Engineer: The binder, a nanobody, covers a patch of helices and loops on a phage gp6-like head-tail connector protein from Neisseriaceae, where lysines and glutamates mix with hydrophobic side chains.

The target sequence is: MKFITVEELKLWARIDEDGEPDSFFEALIEAASAVVLDHIGKPEHIGWDLKKPATMPKQVKQAVCLAAAALYADRENGNPLTPAVRAILMPLRSLPYA

The starting nanobody, numbered sequentially, is: QVKLQESGGGLVQPGESLTLSCAVSVRLNDGDVVGWYRQAPGKQREMVASIYLTGETEYLDSVKGRFTVSRDNTKNTVKLQMNSLKPEDTAIYYCNAKYNFLFSDYDYWGQGTQVTVSS

Here is the predicted structure of the unmutated complex.
């Protein structure tokens, strides 16, 4: 699943011309989206219905942008769960006793 | 600018069918929602049906089973098939497109098309 578009990522990360096909950015977005969703755990607990993209919280979009940008910046050693991404997602995570 | 053009309204008898069409001037993305709203005189505008690019739909309870929303991505149109029409379905029907880009939400409306079901 991809939670942002290639156009959104390029604007967010200020990527103007890079020579990469859209499929390259789609793969980064898909990887970042998967990591973010996995970290959240239970999207229904934050009112996010995966079948209705408009229900996605803006904080999730921000996290995916940051995660995908981290992967773009360092493909060899990039970690999509940066401190900034983890901080954004902490209030959204499913907790055992919440 | 996004522009929406409705067509297909008219006068019909109870039990008859109509198909409304909405032409959208811009290509929609996966996260966008196109919907049909209606407003009868003296009433608030209400959502009738909506559709995501993914094919997910929502319906007002009173029209479930009678109305079907669909999208033709090749012609950039959204259609509302209205079957078994009743006098209470009489209203101006508006096409609406909700567009999200990054952290901004945009909301576009057509001019509306009159549907009248004789009593």
């Amino acid at each position: 699943m991809k939670f942002i578009t290639v156009e959104e990522l390029k604007l967010w990360a200020r990527i103007d011309e890079d020579g990469e096909p859209d499929s390259f950015f789609e793969a980064l977005i898909e990887a970042a989206s998967a990591v973010v969703l996995d970290h959240i755990g239970k999207p229904e607990h934050i009112g996010w219905d995966l079948k209705k993209p408009a229900t996605m919280p803006k904080q999730v979009k921000q996290a995916v942008c940051l995660a995908a940008a981290a992967l773009y910046a360092d493909r060899e050693n990039g970690n999509p769960l940066t401190p900034a991404v983890r901080a954004i997602l902490m209030p959204l995570r499913s907790l055992p006793y919440a | 600018q996004v522009k929406l053009q409705e067509s297909g309204g008219g006068l019909v008898q109870p039990g008859e069918s109509l198909t409304l069409s909405c032409a959208v001037s811009v290509r929609l993305n996966d996260g966008d929602v196109v919907g049909w709203y209606r407003q009868a005189p003296g009433k608030q505008r209400e959502m009738v049906a909506s559709i995501y690019l993914t094919g997910e739909t929502e319906y007002l309870d009173s029209v479930k089973g009678r109305f079907t929303v669909s999208r033709d991505n090749t012609k950039n149109t959204v259609k509302l098939q209205m079957n078994s029409l009743k006098p209470e379905d009489t209203a101006i029907y508006y096409c609406n497109a909700k567009y999200n880009f990054l952290f901004s939400d945009y909301d576009y409306w057509g001019q509306g098309t009159q549907v009248t079901v004789s009593s």

Analyst: Every structure and outcome here is a model's prediction, plausible but unmeasured. Each step mutates the incumbent, the best nanobody so far.

Engineer: The first step is F103->N. In CDR3, F103 rests against the target's W12, K58, K61 and Q62. Does predicted binding drop?

Analyst: Yes, it drops, and the model cannot place the variant reliably. Asparagine probably covers the tryptophan and lysine stems less well than an aromatic ring.

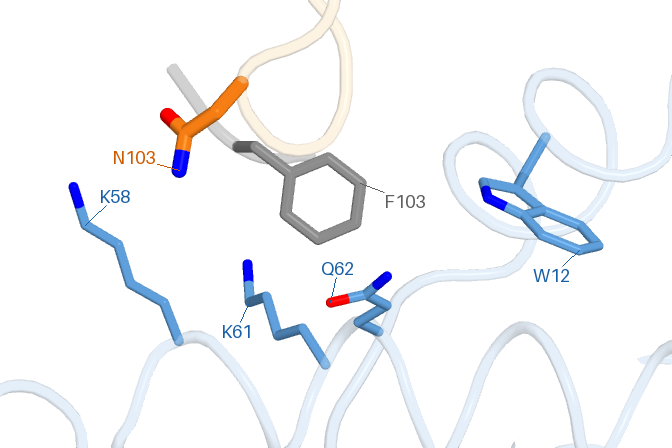
F103->N beside target W12, K58, K61 and Q62, with the old side chain gray, the new one orange and target residues blue. These views use one predicted model apiece and draw its polar contacts as dashes; some don't hold up in repeat predictions, and the text doesn't count them.

Engineer: In CDR2, E58 lies against the target's K52 and forms a salt bridge with it. True or false: E58->Y is predicted to outperform the incumbent.

Analyst: False, it should underperform, and its pose is uncertain. Tyrosine lacks the negative charge that this lysine seems to favor.

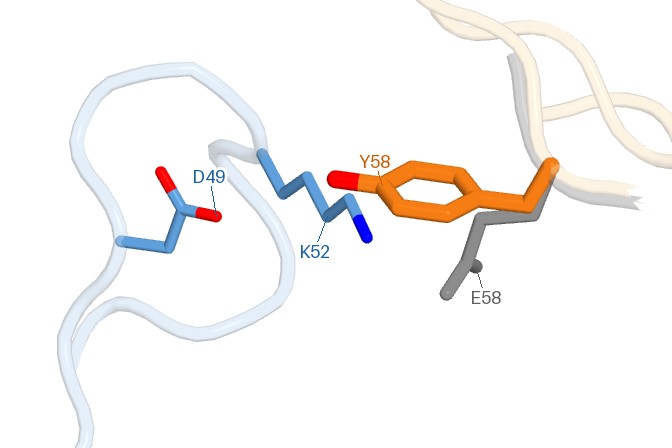
E58->Y, overlaid on the earlier pose, with target D49 and K52.

Engineer: CDR3's D105 forms a salt bridge with the target's K58. I need something at least as good as the incumbent. Does D105->S clear that bar?

Analyst: No, the prediction falls short, with no dependable pose. Neutral serine gives up the charge pairing, which likely explains it.

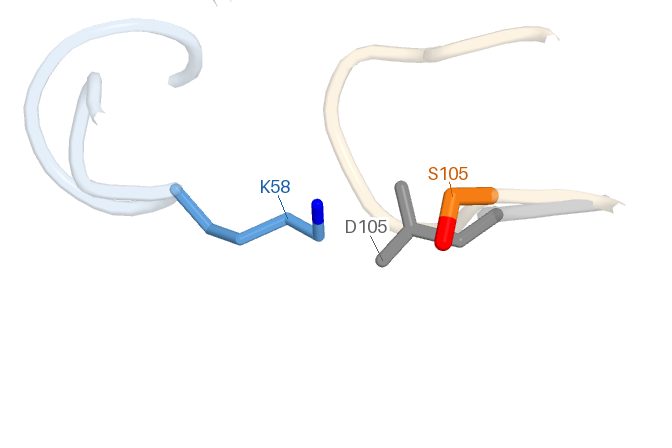
D105->S, overlaid on the earlier pose, with target K58.

Engineer: Take D30->Y + E58->D. CDR1's D30 only grazes the target's P53, while E58 pairs with its K52. Is predicted binding better, worse or the same?

Analyst: Better, so both mutations enter the incumbent. Y30 nestles against target F3, P53 and M56, and D58 keeps the salt bridge without the packing. The binder's N29 and T54 also gain contact with target T5 and K51, respectively. A ring plausibly suits that hydrophobic patch, though neither mutation is isolated.

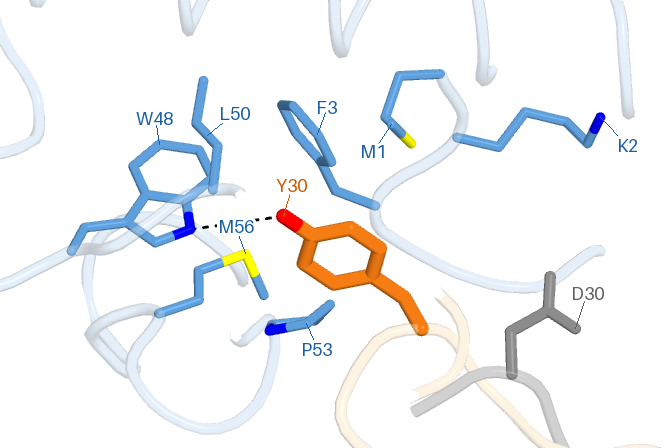
D30->Y with target F3, W48, L50, P53 and M56.

Engineer: CDR2's Y52 sits against target K52, P53 and A54. Is predicted binding lost with Y52->W?

Analyst: Yes, it declines. Tryptophan keeps K52 and P53 but loses A54, and a new salt bridge from binder R27 to target E7 doesn't compensate. The larger ring may fit less well.

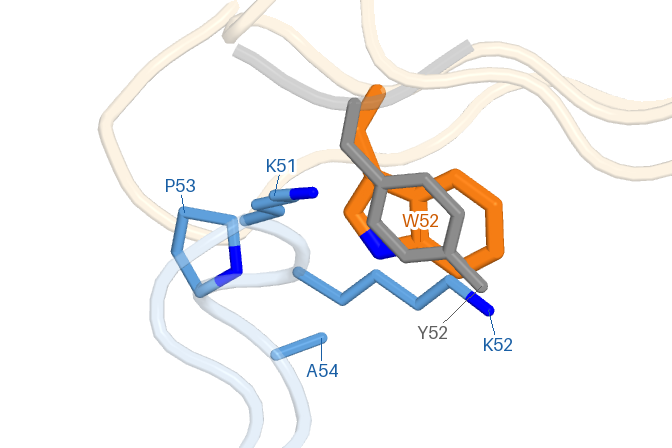
Y52->W with target K51, K52, P53 and A54.

Engineer: CDR3's L102 contacts target E8, L11 and W12, and its backbone hydrogen-bonds to E8 and K61. Compare L102->V with the incumbent: which is predicted to bind more tightly?

Analyst: The incumbent, by far, and the variant has no trustworthy pose. Valine is shorter and branches near the backbone, so it may miss the hydrophobic surface or disturb those bonds.

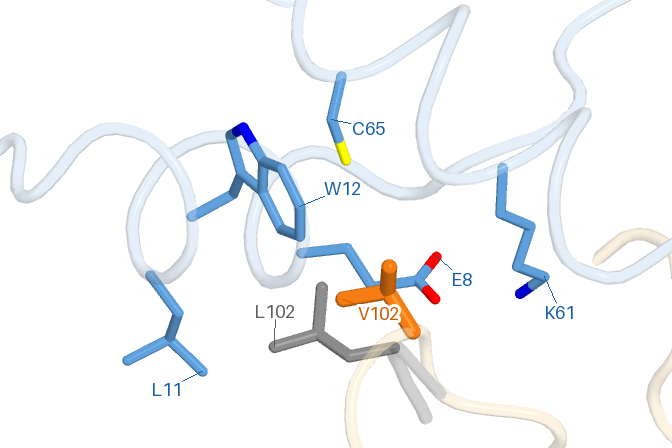
L102->V with target E8, L11, W12, K61 and C65.

Engineer: CDR3's Y99 makes no lasting contact with the target. Judge Y99->L: does predicted binding drop?

Analyst: Yes, steeply, and the pose becomes uncertain. Contacts don't explain this; perhaps the tyrosine supports the loop's shape.

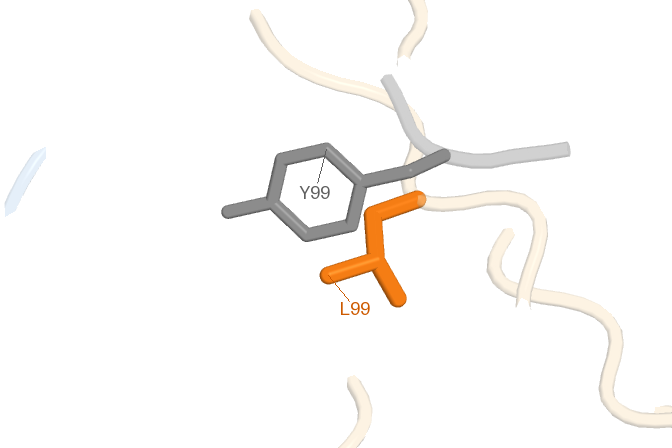
Y99->L, with no target residue near enough to draw.

Engineer: CDR2's T54 touches target K51 and P53 and hydrogen-bonds to the K51 backbone. True or false: T54->S should beat the incumbent in predicted binding.

Analyst: False, it should trail. Serine keeps the hydrogen bond and P53 but loses the packing against K51, suggesting that threonine's methyl group matters.

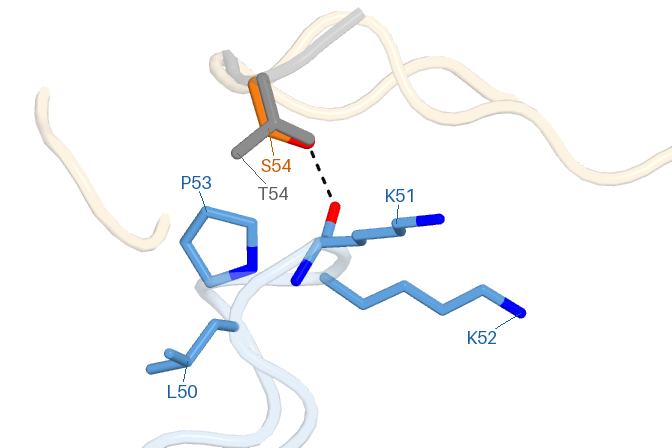
T54->S with target L50, K51, K52 and P53.

Engineer: Next is G31->D + S104->D. CDR1's G31 skims target P53 and A54, and CDR3's S104 has no stable partner. Does this at least match the incumbent?

Analyst: Yes, it is predicted to surpass it, and both are kept. D31 meets target P53 and M56 and forms a salt bridge with K61, although it sits near the like-charged E8 and binder N100 loses its hydrogen bond to K61. D104 still has no regular partner. The bridge may help, but the credit belongs to the pair.

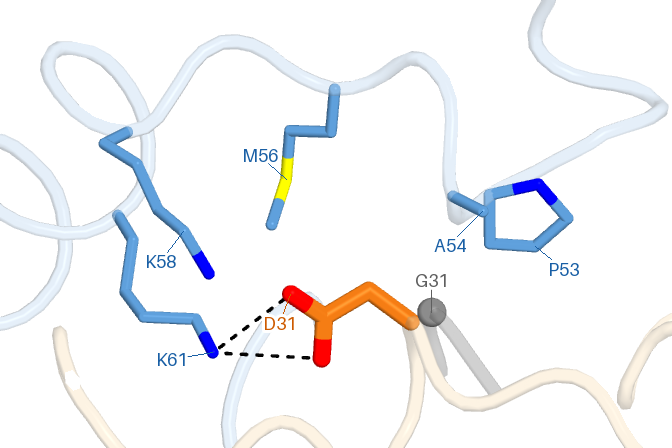
G31->D with target P53, A54, M56, K58 and K61.

Engineer: Consider D31->T + F103->Y. D31 has those contacts, and F103 lies against target W12, K58, K61 and Q62. Is the prediction better, worse or the same?

Analyst: Worse. T31 keeps P53 and M56 but loses the salt bridge, along with the like-charge contact, while Y103 comes off W12. Either the bridge or the tryptophan contact could account for it.

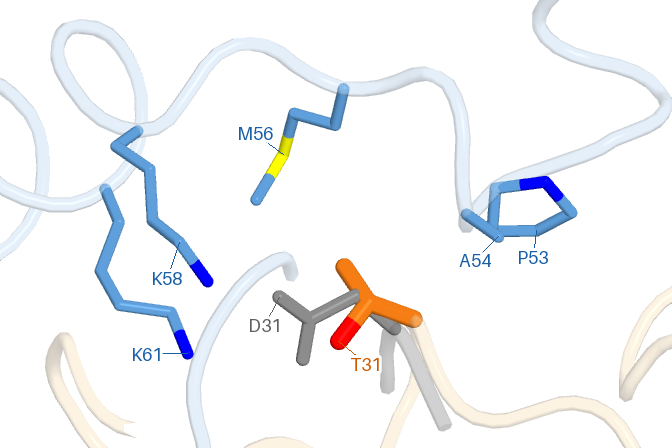
D31->T with target P53, A54, M56, K58 and K61.

Engineer: CDR1's N29 rests on target T5, and CDR3's N100 brushes E8, K58 and K61. Is predicted binding lost with N29->P + N100->D?

Analyst: No, it's roughly preserved, and the incumbent stays. D100 gains a salt bridge to target K58 and a backbone hydrogen bond to K61. However, P29 only skims T5 and E8, and binder D31 loses its M56 contact and K61 bridge. The gains and losses may cancel.

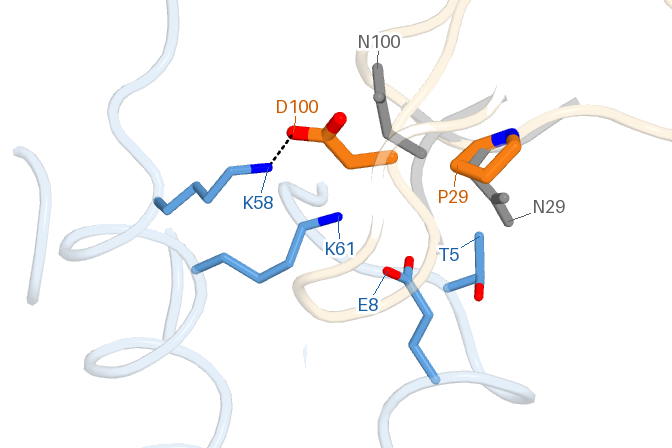
N29->P + N100->D with target T5, E8, K58 and K61.

Engineer: CDR2's L53 has no consistent target contact. Which is expected to bind more tightly, L53->T or the incumbent?

Analyst: The variant, which becomes the incumbent. T53 just grazes the target's P53, and binder N100 gains a backbone hydrogen bond to K61. So little direct contact suggests an indirect effect, perhaps on how the loops settle.

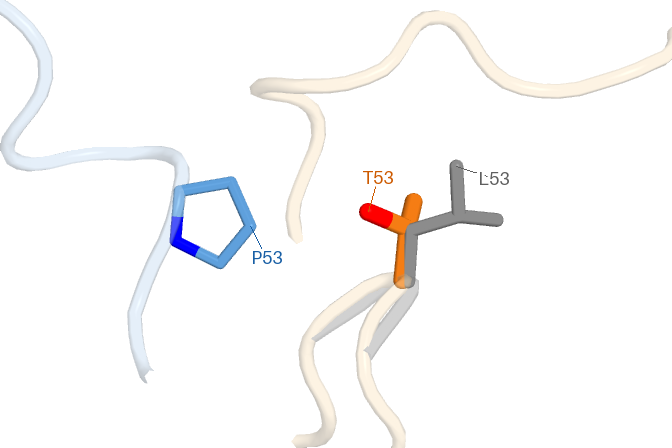
L53->T with target P53.

Engineer: Judge F101->V + L102->F in CDR3. F101 covers target E7, E8 and L11, while L102 touches E8, L11 and W12 and makes backbone bonds to E8 and K61. Does predicted binding drop?

Analyst: Yes, sharply. V101 loses steady contact, and F102 lies against W12, K61 and C65 without those backbone bonds. Binder F103 also leaves K61. Shifting bulk along the loop seems to spoil its fit.

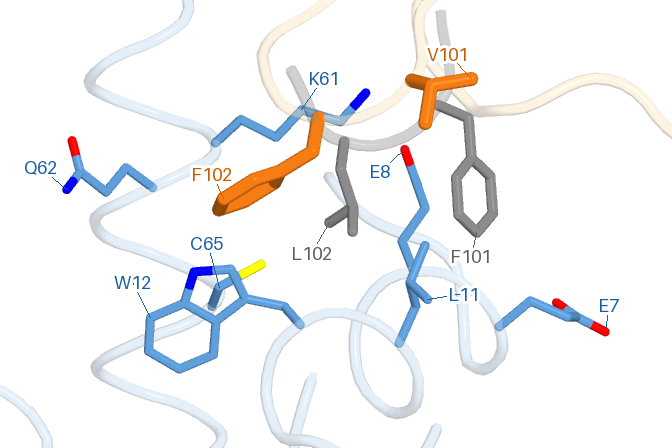
F101->V + L102->F with target E7, E8, L11, W12, K61 and C65.

Engineer: N100's backbone bonds to target K61, and F103 contacts W12, K61 and Q62. True or false: N100->F + F103->Y is predicted to outperform the incumbent.

Analyst: False, it should do far worse. F100 makes only glancing contacts and loses the backbone bond. Y103 keeps Q62 and hydrogen-bonds to W12, but no longer packs against W12 or K61. Binder N29 also loses its T5 hydrogen bond and E8 contact. The added bulk may unseat the loop.

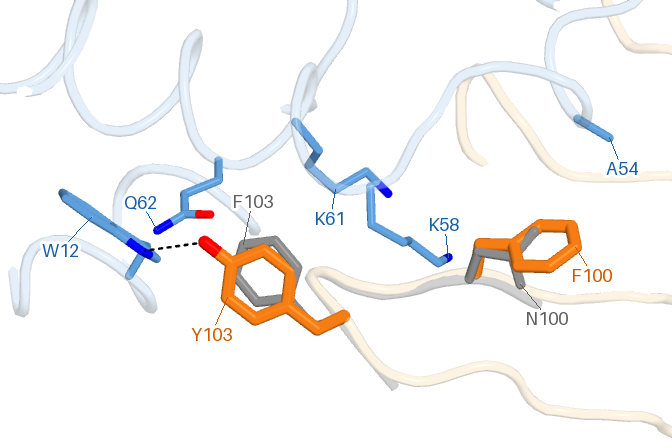
N100->F + F103->Y with target W12, A54, K58, K61 and Q62.

Engineer: Y30 lies against target F3, P53 and M56, and D58 pairs with K52. Does Y30->D + D58->E, restoring the starting residues, at least equal the incumbent?

Analyst: No, the prediction falls far short. D30 merely brushes P53, and binder N29 loses T5 and E8. E58 keeps the bridge and adds packing, and N100 gains a hydrogen bond to K61. That points to the missing ring, though again the mutations move together.

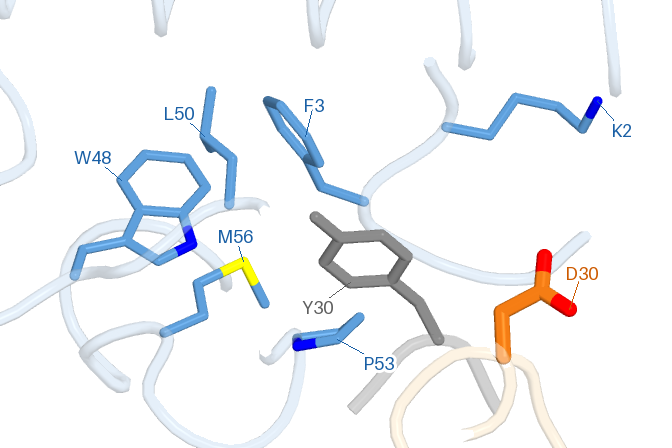
Y30->D with target F3, W48, L50, P53 and M56.

Engineer: N29 touches target T5 and E8 and hydrogen-bonds to T5, while N100's backbone bonds to K61. Is N29->Q + N100->Y predicted to be better, worse or the same?

Analyst: Much worse. Y100 keeps its backbone bond and leans on target K58 and K61, and binder D31 is no longer close to E8. But Q29 loses the hydrogen bond and makes only faint contact, while binder L102 loses its backbone bond to K61. Larger side chains may disrupt this polar network.

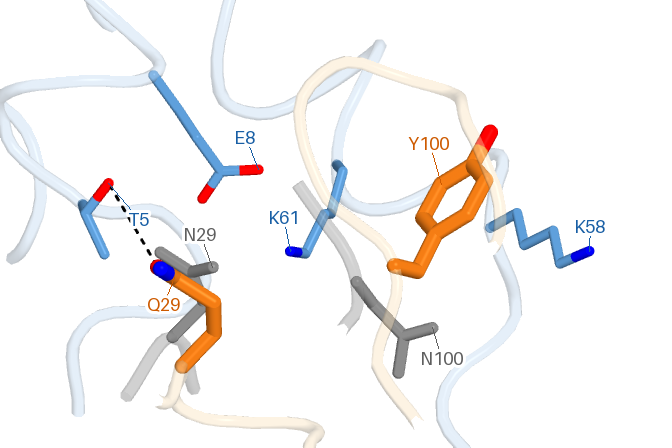
N29->Q + N100->Y with target T5, E8, K58 and K61.

Engineer: Which design comes out best?

Analyst: The one carrying D30->Y + G31->D + L53->T + E58->D + S104->D. It has a confidently modelled interface and is predicted to bind far better than the start.

Its sequence is: QVKLQESGGGLVQPGESLTLSCAVSVRLNYDDVVGWYRQAPGKQREMVASIYTTGETDYLDSVKGRFTVSRDNTKNTVKLQMNSLKPEDTAIYYCNAKYNFLFDDYDYWGQGTQVTVSS

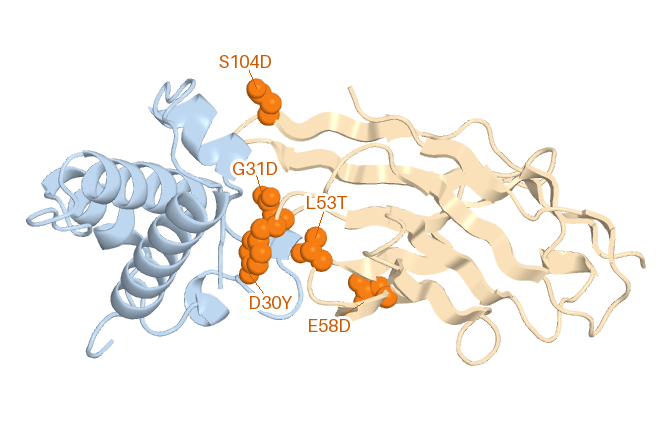
The final complex, with the target pale blue, the binder pale orange and side chains that differ from the start as orange spheres.

Engineer: What does this target want from a binder?

Analyst: The predictions favor a hydrophobic CDR3 stretch of F101, L102 and F103 over the target's L11, W12 and nearby charged side chains, anchored by backbone hydrogen bonds to E8 and K61. Around the target's P53, they favor binder Y52 and T54, with threonine over leucine at 53, and probably an aromatic at 30 reaching target F3 and M56. They also favor acids facing the lysines: binder D58 with target K52, D105 with K58, and probably D31 with K61.

They argue against removing those acids, shrinking L102 or F103, enlarging Y52, or swapping Y99 for leucine despite its lack of contact. Rings at binder position 100 and tyrosine at 103 also look unfavorable, though these appear only alongside other mutations.